Side-chain replacements in a nanobody against a GCN5-related N-acetyltransferase

The target was a GCN5-related N-acetyltransferase from Chroococcales, possibly a single domain of it: MYSIRPEIKDDVEGVRLLLEKTFGRPQEADLVDTLREREVITLSMVAHIDGQIVGYIAFSPVEIESESSTQKILGLAPLAILPPYQRQEIGSKLVETGLIECQKMGYQAIVVLGAPEFYNRFGFRQASLYQLYSSFDIPSEFFMVKELLNGALGGHKGVVNYQPEFNQV

The starting nanobody, numbered sequentially rather than by an antibody scheme: EVQLQESGGGLVQAGGSLRLSCAASGSVSHPFLMGWYRQAPGKQREVVAVIILFVGGLYVDSVKGRFTISRDNAKNTVYLQMNSLKPEDTAVYYCNVQQTRDRKGSEWGKGTLVTVSS

Folding the sequences together gives this model.
């Protein structure tokens, strides 16, 4: 029914519409546009049906404050599914495919903010167990990490910073 | 600068319902987080429910299925619908808005008391 592929330039307007409908405001779409302008989206993928964009996932670099810039760690944001198409496992497939592609590209770990009951099944765990913390003032149970390479986070600890655009809301 | 006005607290019997409101005014254009925290006597302030950019609503386990957080984007107002209230929900409930523009810190309301009698 639906197909998943890398985002292309012609998807931009469809992705904006999806984000606005999913979150009920323009700010999420605006943030994605600013990340595109700075060319800091490492991987983005769409789910589509007959040319309609029904799902979107994006990954961008993050840094650990106490360390050099040589880590290969990405942050997953956003993950969005058009409301009529939710609960059909499209979000799960976007996450699964995105994680596989990030691993193929040589990235070591992915962080995410979200509901543990959704992300735990993909191998995400509370990031504080790895001594990694969000730079946002949020409850720690909502910030999670998945190693793409076993042991990749050994010896890394500190506050994780997303791209500056995430701090400019 | 952000100004927060909370309402809806009060005394309610166990099993009852309350709806808390928090209107944000001032320079609140793109809050990263809007939500509710609570502090019971002698306890530390704890999260109840939040709405986060890119994420939507998140809840602590003790309130899942009973509380619902929502927002009215046009009014910059966050709501907490509290159903099936229990005496252990008794606390001062604080509204929180986190604006990350220019890396400014969070703003807190003055709190509204919710008392749930048995």
């Amino acid at each position: 029914m639906y197909s998943i592929r890398p985002e292309i330039k012609d998807d931009v307007e469809g992705v904006r519409l999806l984000l606005e409908k999913t979150f009920g405001r323009p700010q999420e779409a605006d943030l994605v546009d600013t990340l595109r302008e700075r060319e800091v989206i490492t991987l983005s993928m769409v789910a589509h049906i007959d040319g309609q964009i029904v799902g979107y996932i994006a990954f961008s670099p993050v840094e650990i404050e106490s360390e050099s810039s040589t880590q290969k760690i990405l942050g997953l944001a956003p993950l969005a599914i058009l409301p009529p198409y939710q609960r059909q496992e499209i979000g799960s497939k976007l996450v699964e495919t995105g994680l596989i592609e990030c691993q193929k590209m040589g990235y070591q770990a992915i962080v995410v903010l979200g509901a543990p009951e959704f992300y735990n099944r993909f191998g995400f765990r509370q990031a504080s167990l790895y001594q990694l913390y969000s730079s946002f003032d949020i409850p720690s149970e909502f910030f999670m990490v998945k190693e793409l390479l076993n042991g990749a986070l050994g010896g890394h600890k500190g506050v994780v910073n997303y791209q500056p655009e995430f701090n400019q809301v | 600068e952000v100004q927060l006005q909370e309402s809806g607290g009060g005394l309610v019997q166990a099993g009852g319902s309350l709806r808390l409101s928090c209107a944000a005014s001032g320079s609140v254009s793109h809050p990263f987080l809007m939500g509710w925290y609570r502090q019971a006597p002698g306890k530390q302030r704890e999260v109840v429910a939040v709405i986060i950019l890119f994420v939507g609503g998140l809840y602590v386990d003790s309130v899942k299925g009973r509380f619902t957080i929502s927002r009215d984007n046009a009014k910059n107002t966050v709501y907490l619908q509290m159903n099936s209230l229990k005496p252990e929900d008794t606390a001062v409930y604080y509204c929180n808005v986190q604006q990350t523009r220019d890396r400014k810190g969070s703003e807190w309301g003055k709190g509204t008391l919710v008392t749930v009698s048995s």

Every structure and binding outcome here was computed, and nothing was measured.

The first variant carried R101Q in the nanobody's CDR3, where Arg101 only grazed the target's Asn167 and Gln168. The predicted effect on binding was positive, and this became the baseline. Gln101 hydrogen-bonded to the target's Ser135 and the backbones of Tyr162 and Gln163, lay against Phe136, Asn161 and Asn167, and bonded to Asn167 through its own backbone. A shorter, neutral amide that both donates and accepts hydrogen bonds probably suited these polar groups better than arginine.

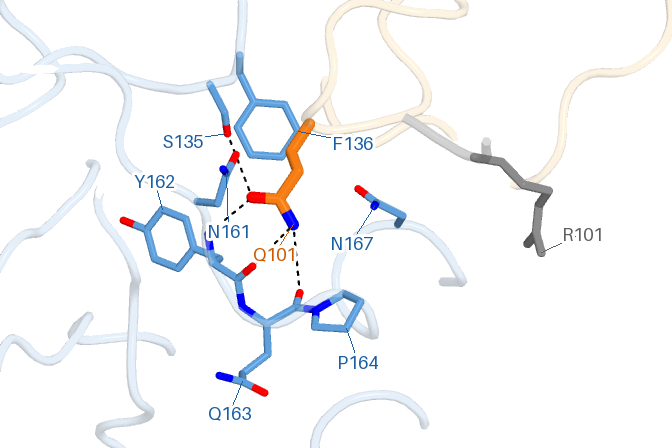
R101Q near the target's Ser135, Tyr162, Gln163 and Asn167, with the old side chain gray, the new one orange and target residues blue. In every panel, a dashed line is a polar contact in that particular model; the discussion ignores those that don't recur across predictions.

F54M/V55I/L58F altered CDR2. Phe54 sat among the target's Glu28, Leu31, Val32, Ala77, Pro78 and Phe166, Val55 touched Leu113, and Leu58 rested on Gly114, Ala115 and Phe142. The modelled outcome was a large loss of engagement. Ile55 and Phe58 kept their partners, but Met54 gave up Val32 and Ala77, and the framework's Arg71 and Asn73 lost contacts too. Poorer filling of the largely hydrophobic pocket may have contributed, though no replacement was isolated.

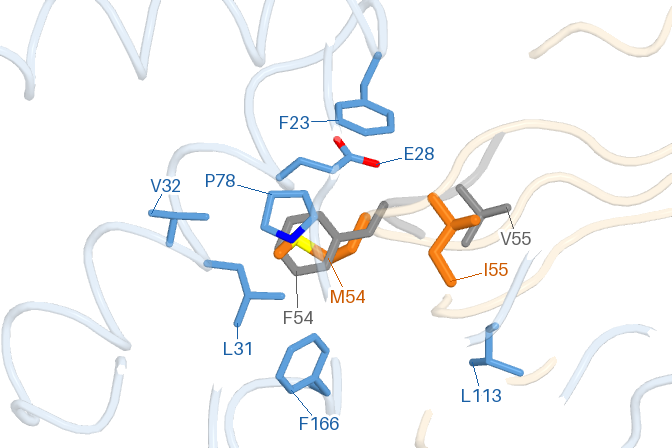
F54M and V55I with the target's Glu28, Leu31, Val32, Pro78, Leu113 and Phe166.

F32I/S106Q replaced a CDR1 ring lying on the target's Leu113 and Phe136 and a CDR3 serine that scarcely reached Asp137. The prediction flagged a possible affinity gain, and both were carried forward. Ile32 kept only Phe136, while Gln106 hydrogen-bonded to Asp137, and the nanobody's Gln98 engaged Phe136 and the backbone of Ser135. Glutamine's longer reach plausibly helped, but the two replacements could not be separated.

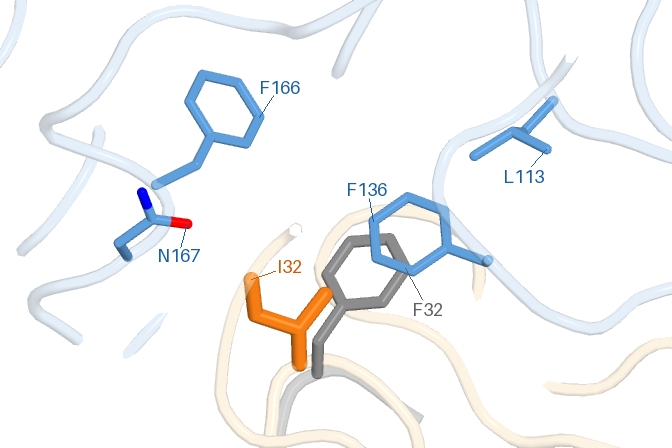
F32I beside the target's Leu113, Phe136 and Phe166.

In H30G/L53I/F54L, the outgoing His30 of CDR1 hydrogen-bonded to the target's Gln27 and touched Val169, Leu53 of CDR2 lay on Glu28, Leu31 and Val169, and Phe54 filled its pocket. Predicted binding strength persisted, and the baseline stayed. Gly30 lost the hydrogen bond, Ile53 kept the same neighbours, and Leu54 missed only Val32. A new contact between the nanobody's Ile52 and the target's Phe136 may have offset the losses.

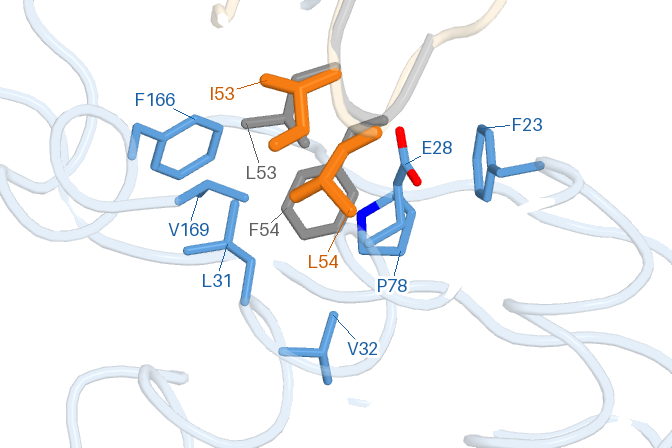
F54L and L53I with the target's Glu28, Leu31, Val32, Phe166 and Val169.

F54L/V55L paired the same replacement of the pocket phenylalanine with one of Val55, which touched the target's Leu113. This variant was predicted to lose affinity and was dropped. Leu54 again fell short of Val32, while Leu55 added Ala77. Since Leu54 had been tolerated in other company, suspicion fell on the larger residue at 55 or on the pairing, though the contacts gave no clear reason.

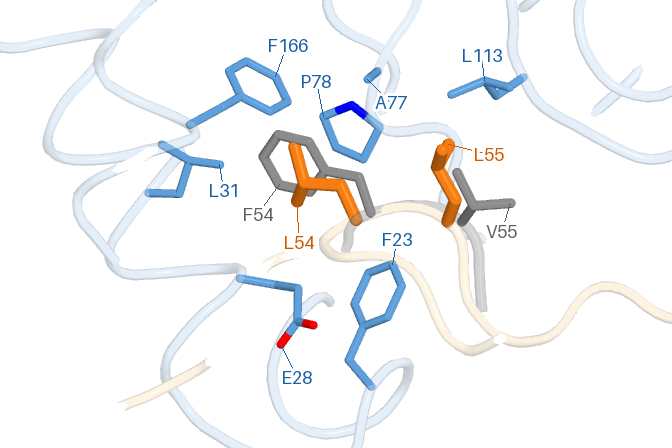
F54L and V55L with the target's Leu31, Ala77, Pro78, Leu113 and Phe166.

Y59F removed the hydroxyl from a CDR2 tyrosine that brushed the target's Phe142. As far as modelled binding went, it was neutral, and Tyr59 remained. Phe59 was just as peripheral, so the hydroxyl apparently did little for the interface.

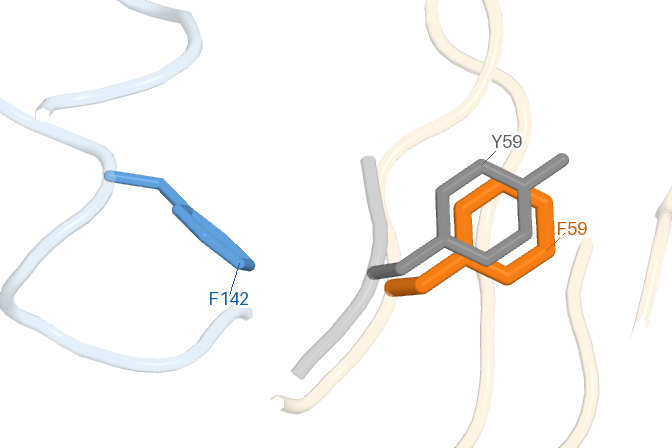
Y59F near the target's Phe142.

S29V/H30W/I52M enlarged side chains in CDR1 and CDR2. Ser29 skimmed the target's Val169, His30 bonded to Gln27 and touched Val169, and Ile52 made slight contact with Leu113 and Ile138. The computed effect was negative, leaving the baseline unchanged. Val29 stayed marginal, Trp30 lay on Arg25 and Gln27 without the hydrogen bond, and Met52 reached Leu113 and Phe136. Glycine had already shown that bond to be dispensable, so the added bulk, or Gln98 losing its hold on the target's Ser135 and Phe136, seemed a likelier cause.

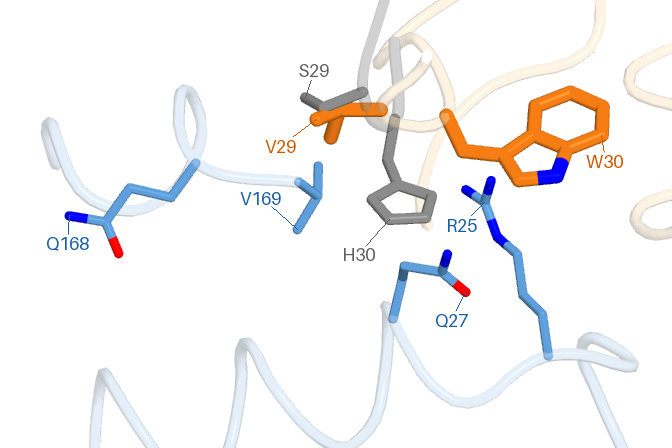
H30W and S29V with the target's Arg25, Gln27, Gln168 and Val169.

Q99E put a charge on a CDR3 residue at the fringe of the target's Asn167. The predicted outcome was essentially no change, and it was not kept. Glu99 made the same glancing contact, presumably leaving its charge in solvent.

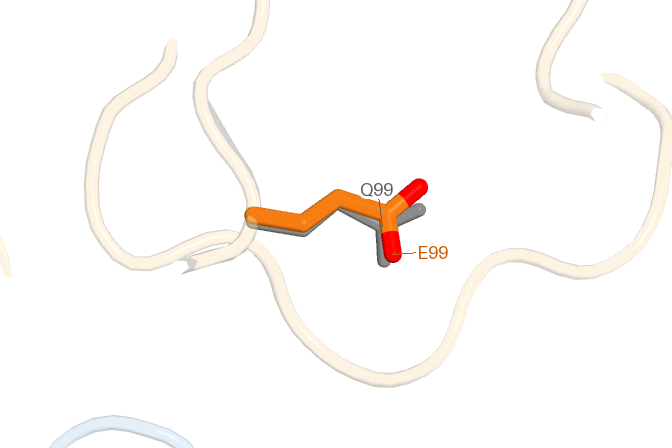
Q99E, with no target residue close enough to be drawn.

L53F/L58I/Y59R returned to CDR2, where Leu53 touched the target's Glu28, Leu31 and Val169, Leu58 covered Gly114, Ala115 and Phe142, and Tyr59 brushed Phe142. The models flagged a possible affinity loss, so the baseline held. Phe53 gained Gln27, Gln168 and a backbone hydrogen bond to Arg25, but neighbouring Phe54 came away from Glu28, Leu31 and Val32. Ile58 kept only Phe142, and Arg59 remained peripheral. The new ring may have displaced Phe54, with the shrunken contact at 58 adding to the cost.

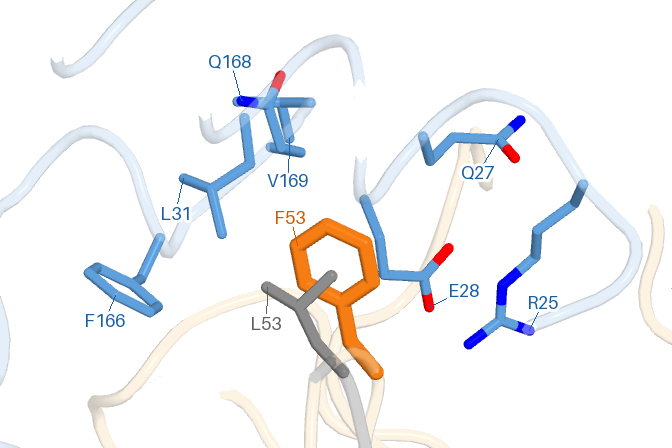
L53F with the target's Arg25, Gln27, Glu28, Leu31 and Gln168.

L53I/F54L revisited the neighbouring CDR2 residues that shared the target's Glu28 and Leu31, this time leaving His30 alone. Computed binding strength held about level, and the variant was set aside. Ile53 added Phe166, and Leu54 again lacked Val32. The pocket appeared to accept leucine beside Ile53, and the similar result with Gly30 suggested that His30 contributed little.

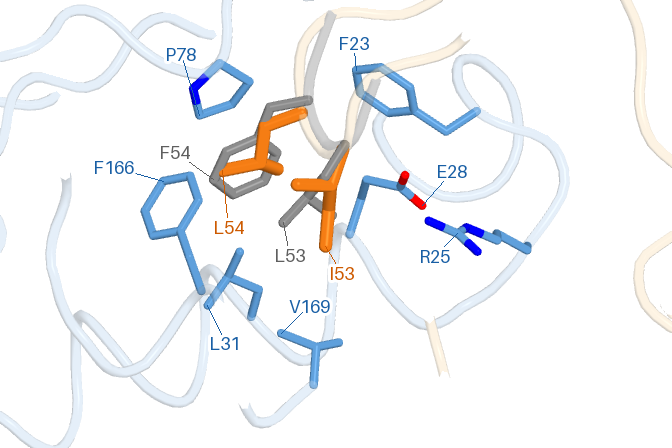
F54L and L53I with the target's Glu28, Leu31, Pro78, Phe166 and Val169.

F54W/Q99N enlarged the ring in the pocket by the target's Leu31 and shortened the glutamine that grazed Asn167. The variant was expected to lose affinity and was not adopted. Asn99 stayed marginal, whereas Trp54 traded Glu28, Val32 and Pro78 for Leu113 and Phe136. The indole was probably too large to sit where the phenyl ring had.

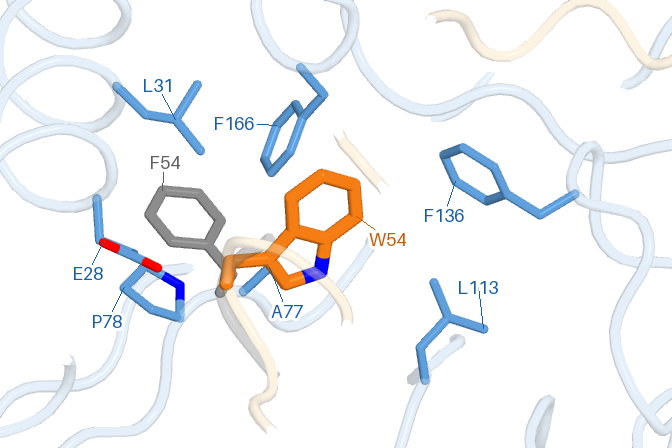
F54W with the target's Leu31, Ala77, Pro78, Leu113, Phe136 and Phe166.

L58R/R103I replaced the leucine on the target's Gly114, Ala115 and Phe142, along with a CDR3 arginine that formed a salt bridge with Asp137 and hydrogen-bonded to the backbone of Phe136. For predicted binding it was strongly detrimental, and it was discarded. Arg58 retained only Phe142, and Ile103 had no stable contact. Placing a charge by a nonpolar patch and releasing the loop around Phe136 could each have been costly.

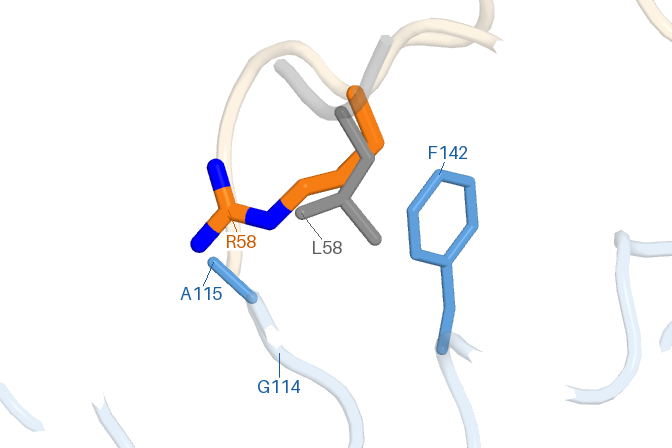
L58R with the target's Gly114, Ala115 and Phe142.

L33K/L53I/G105D touched every CDR. Leu33 lay on the target's Phe136, Leu53 on Glu28, Leu31 and Val169, and Gly105 had no lasting contact. The modelled effect was positive, and this became the new baseline. Lys33 hydrogen-bonded to the backbone of Asp137, Ile53 exchanged Val169 for Phe136, and Asp105 stayed clear of the target. The nanobody's Ile52 also met Phe136, and its Asn73 bonded to Gln27. A lysine donor beside an acidic residue was chemically reasonable, but no single replacement could be credited.

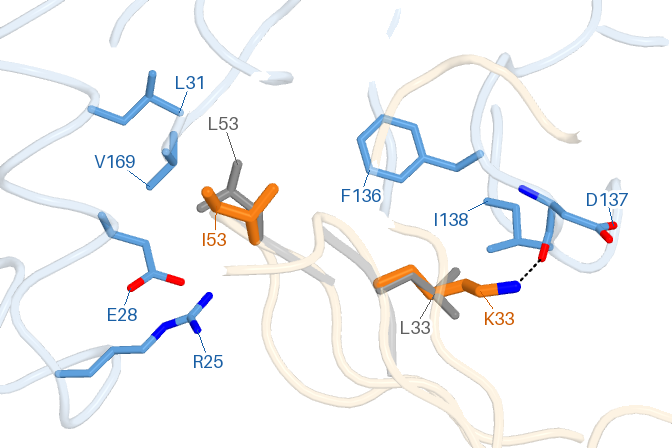
L53I and L33K with the target's Glu28, Leu31, Phe136 and Asp137.

F54L/L58S trimmed Phe54, which now also reached the target's Leu35, and Leu58, still on Gly114, Ala115 and Phe142. The predicted outcome was a loss, and neither was kept. Leu54 missed Val32 and Leu35, and Ser58 touched only Phe142. Less nonpolar surface was probably buried at both sites.

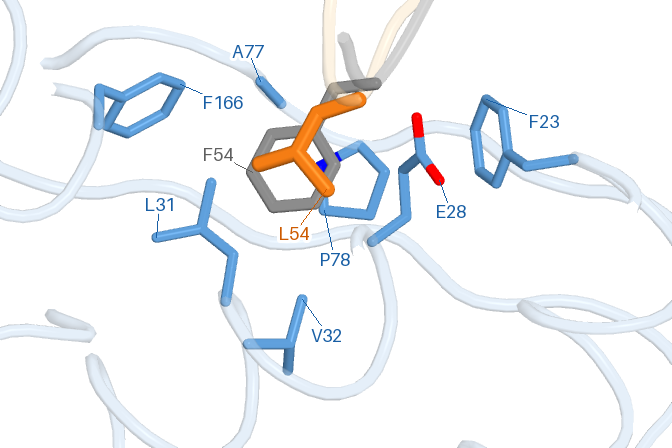
F54L with the target's Leu31, Val32, Ala77, Pro78 and Phe166.

D102N/K104R changed CDR3 residues that had no steady contact with the target. The prediction flagged it as probably making no difference to affinity, and the baseline stood. Asn102 and Arg104 were equally uninvolved, which would explain the indifference.

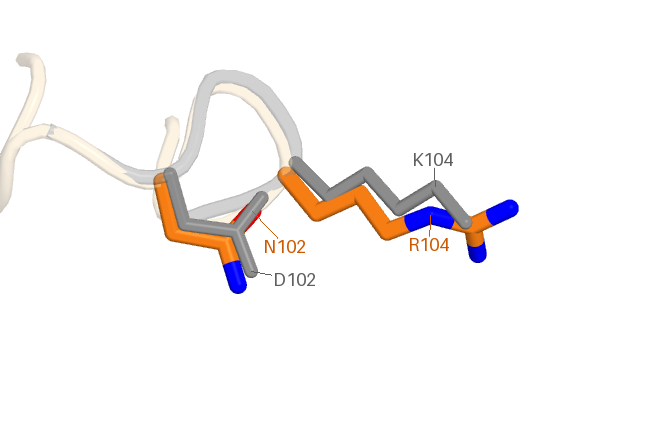
D102N and K104R, with no target residue near enough to be shown.

H30L/T100Y/Q101L replaced His30, bonded to the target's Gln27, Thr100, resting on Asn167, and Gln101, hydrogen-bonded to Ser135, Asn167 and the backbones of Tyr162 and Gln163. Predicted binding strength shrank sharply, and the variant was dropped. Leu30 made only glancing contacts, and Tyr100 still lay on Asn167. Leu101 touched Phe136 and Phe166 and kept its backbone bond to Asn167, but its side chain could not hydrogen-bond. Given the earlier gain from glutamine alone, this was the likeliest cause.

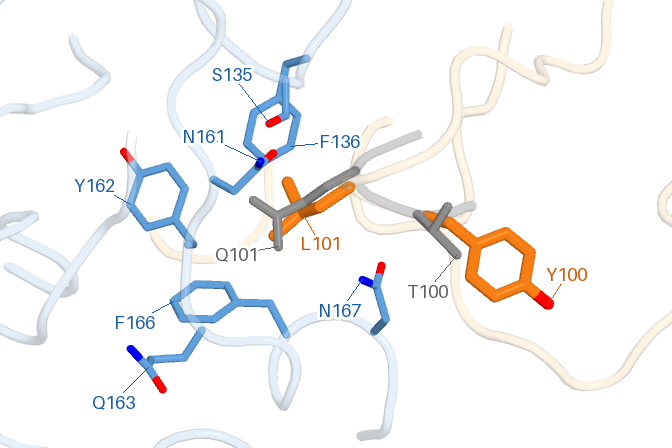
Q101L and T100Y with the target's Ser135, Tyr162, Gln163, Phe166 and Asn167.

R103Y replaced the arginine that paired with the target's Asp137 and bonded to the backbones of Ser134 and Phe136. The variant was predicted to keep the baseline's affinity, and Arg103 stayed. Tyr103 lost the salt bridge but preserved both hydrogen bonds and lay along Ser135, Phe136 and Asp137. Holding this loop apparently mattered more than carrying a charge.

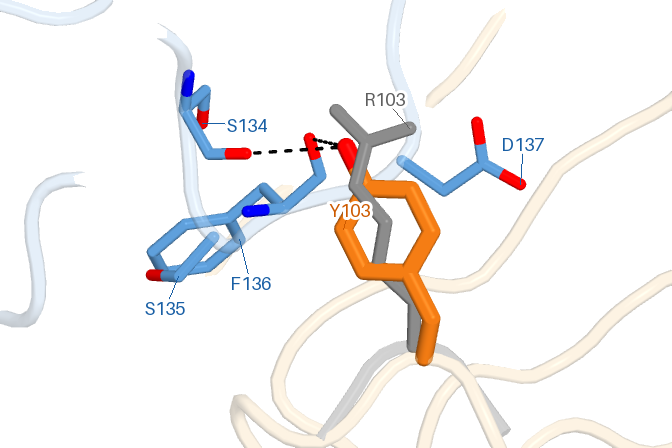
R103Y with the target's Ser134, Ser135, Phe136 and Asp137.

K33I/F54W/R103P replaced the lysine bonded to the backbone of the target's Asp137, the pocket phenylalanine, and the arginine holding Ser134, Phe136 and Asp137. In the models it was detrimental to binding, and it was not retained. Ile33 lay on Phe136 without a hydrogen bond, Trp54 shifted from the helix carrying Leu31 toward Leu113 and Phe136, and Pro103 merely grazed Ser135. Any of these losses could have contributed.

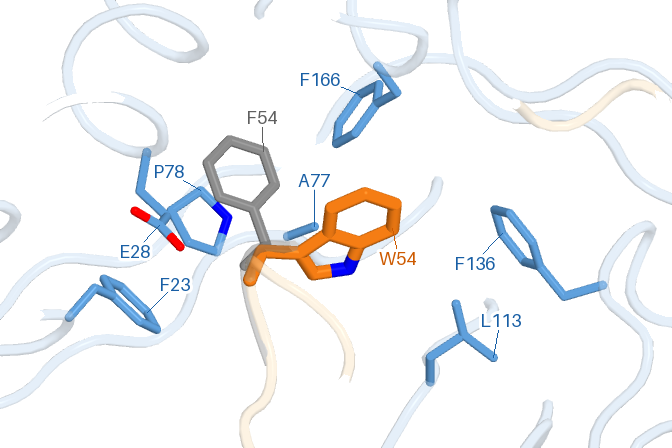
F54W with the target's Ala77, Leu113, Phe136 and Phe166.

The best design overall carried F32I/L33K/L53I/R101Q/G105D/S106Q, with a confidently modelled interface and far better predicted binding than the start: EVQLQESGGGLVQAGGSLRLSCAASGSVSHPIKMGWYRQAPGKQREVVAVIIIFVGGLYVDSVKGRFTISRDNAKNTVYLQMNSLKPEDTAVYYCNVQQTQDRKDQEWGKGTLVTVSS

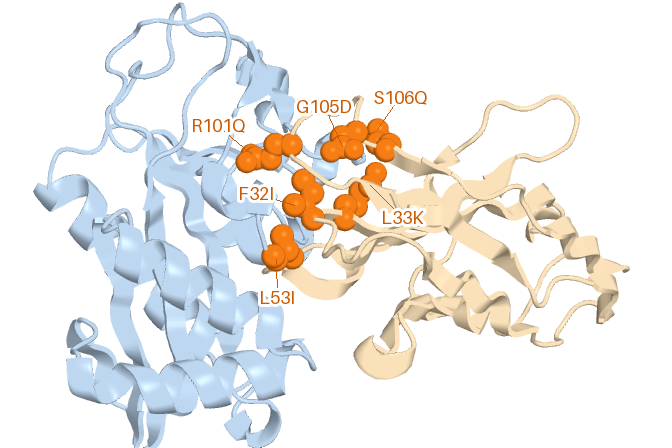
The final complex, with the target pale blue, the nanobody pale orange and the side chains that differ from the start as orange spheres.

The predictions favored hydrophobic packing from CDR2 combined with hydrogen bonding from CDR3. Phenylalanine at nanobody position 54 best filled the pocket lined by the target's Leu31, Val32, Leu35, Ala77, Pro78 and Phe166. Leucine was tolerated there only alongside Ile53, and variants with methionine or tryptophan fared worse. Around it, the models favored isoleucine or leucine at 53, valine at 55 against the target's Leu113, and leucine at 58 over Gly114, Ala115 and Phe142, although these positions were never changed alone.

On the polar side, the clearest predicted preference was glutamine at 101, reaching the target's Ser135, Asn167 and the backbones of Tyr162 and Gln163. The target's loop from Ser134 to Asp137 was best served by hydrogen-bond donors, namely Lys33, Gln98, Gln106 and arginine or tyrosine at 103, with isoleucines at 32, 52 and 53 against its Phe136. The replacements tried at 59, 99, 102 and 104 offered no predicted gain. The predictions argued against crowding CDR2 with larger side chains, uncovering the patch beneath Leu58, and putting side chains that cannot hydrogen-bond at 101 or 103.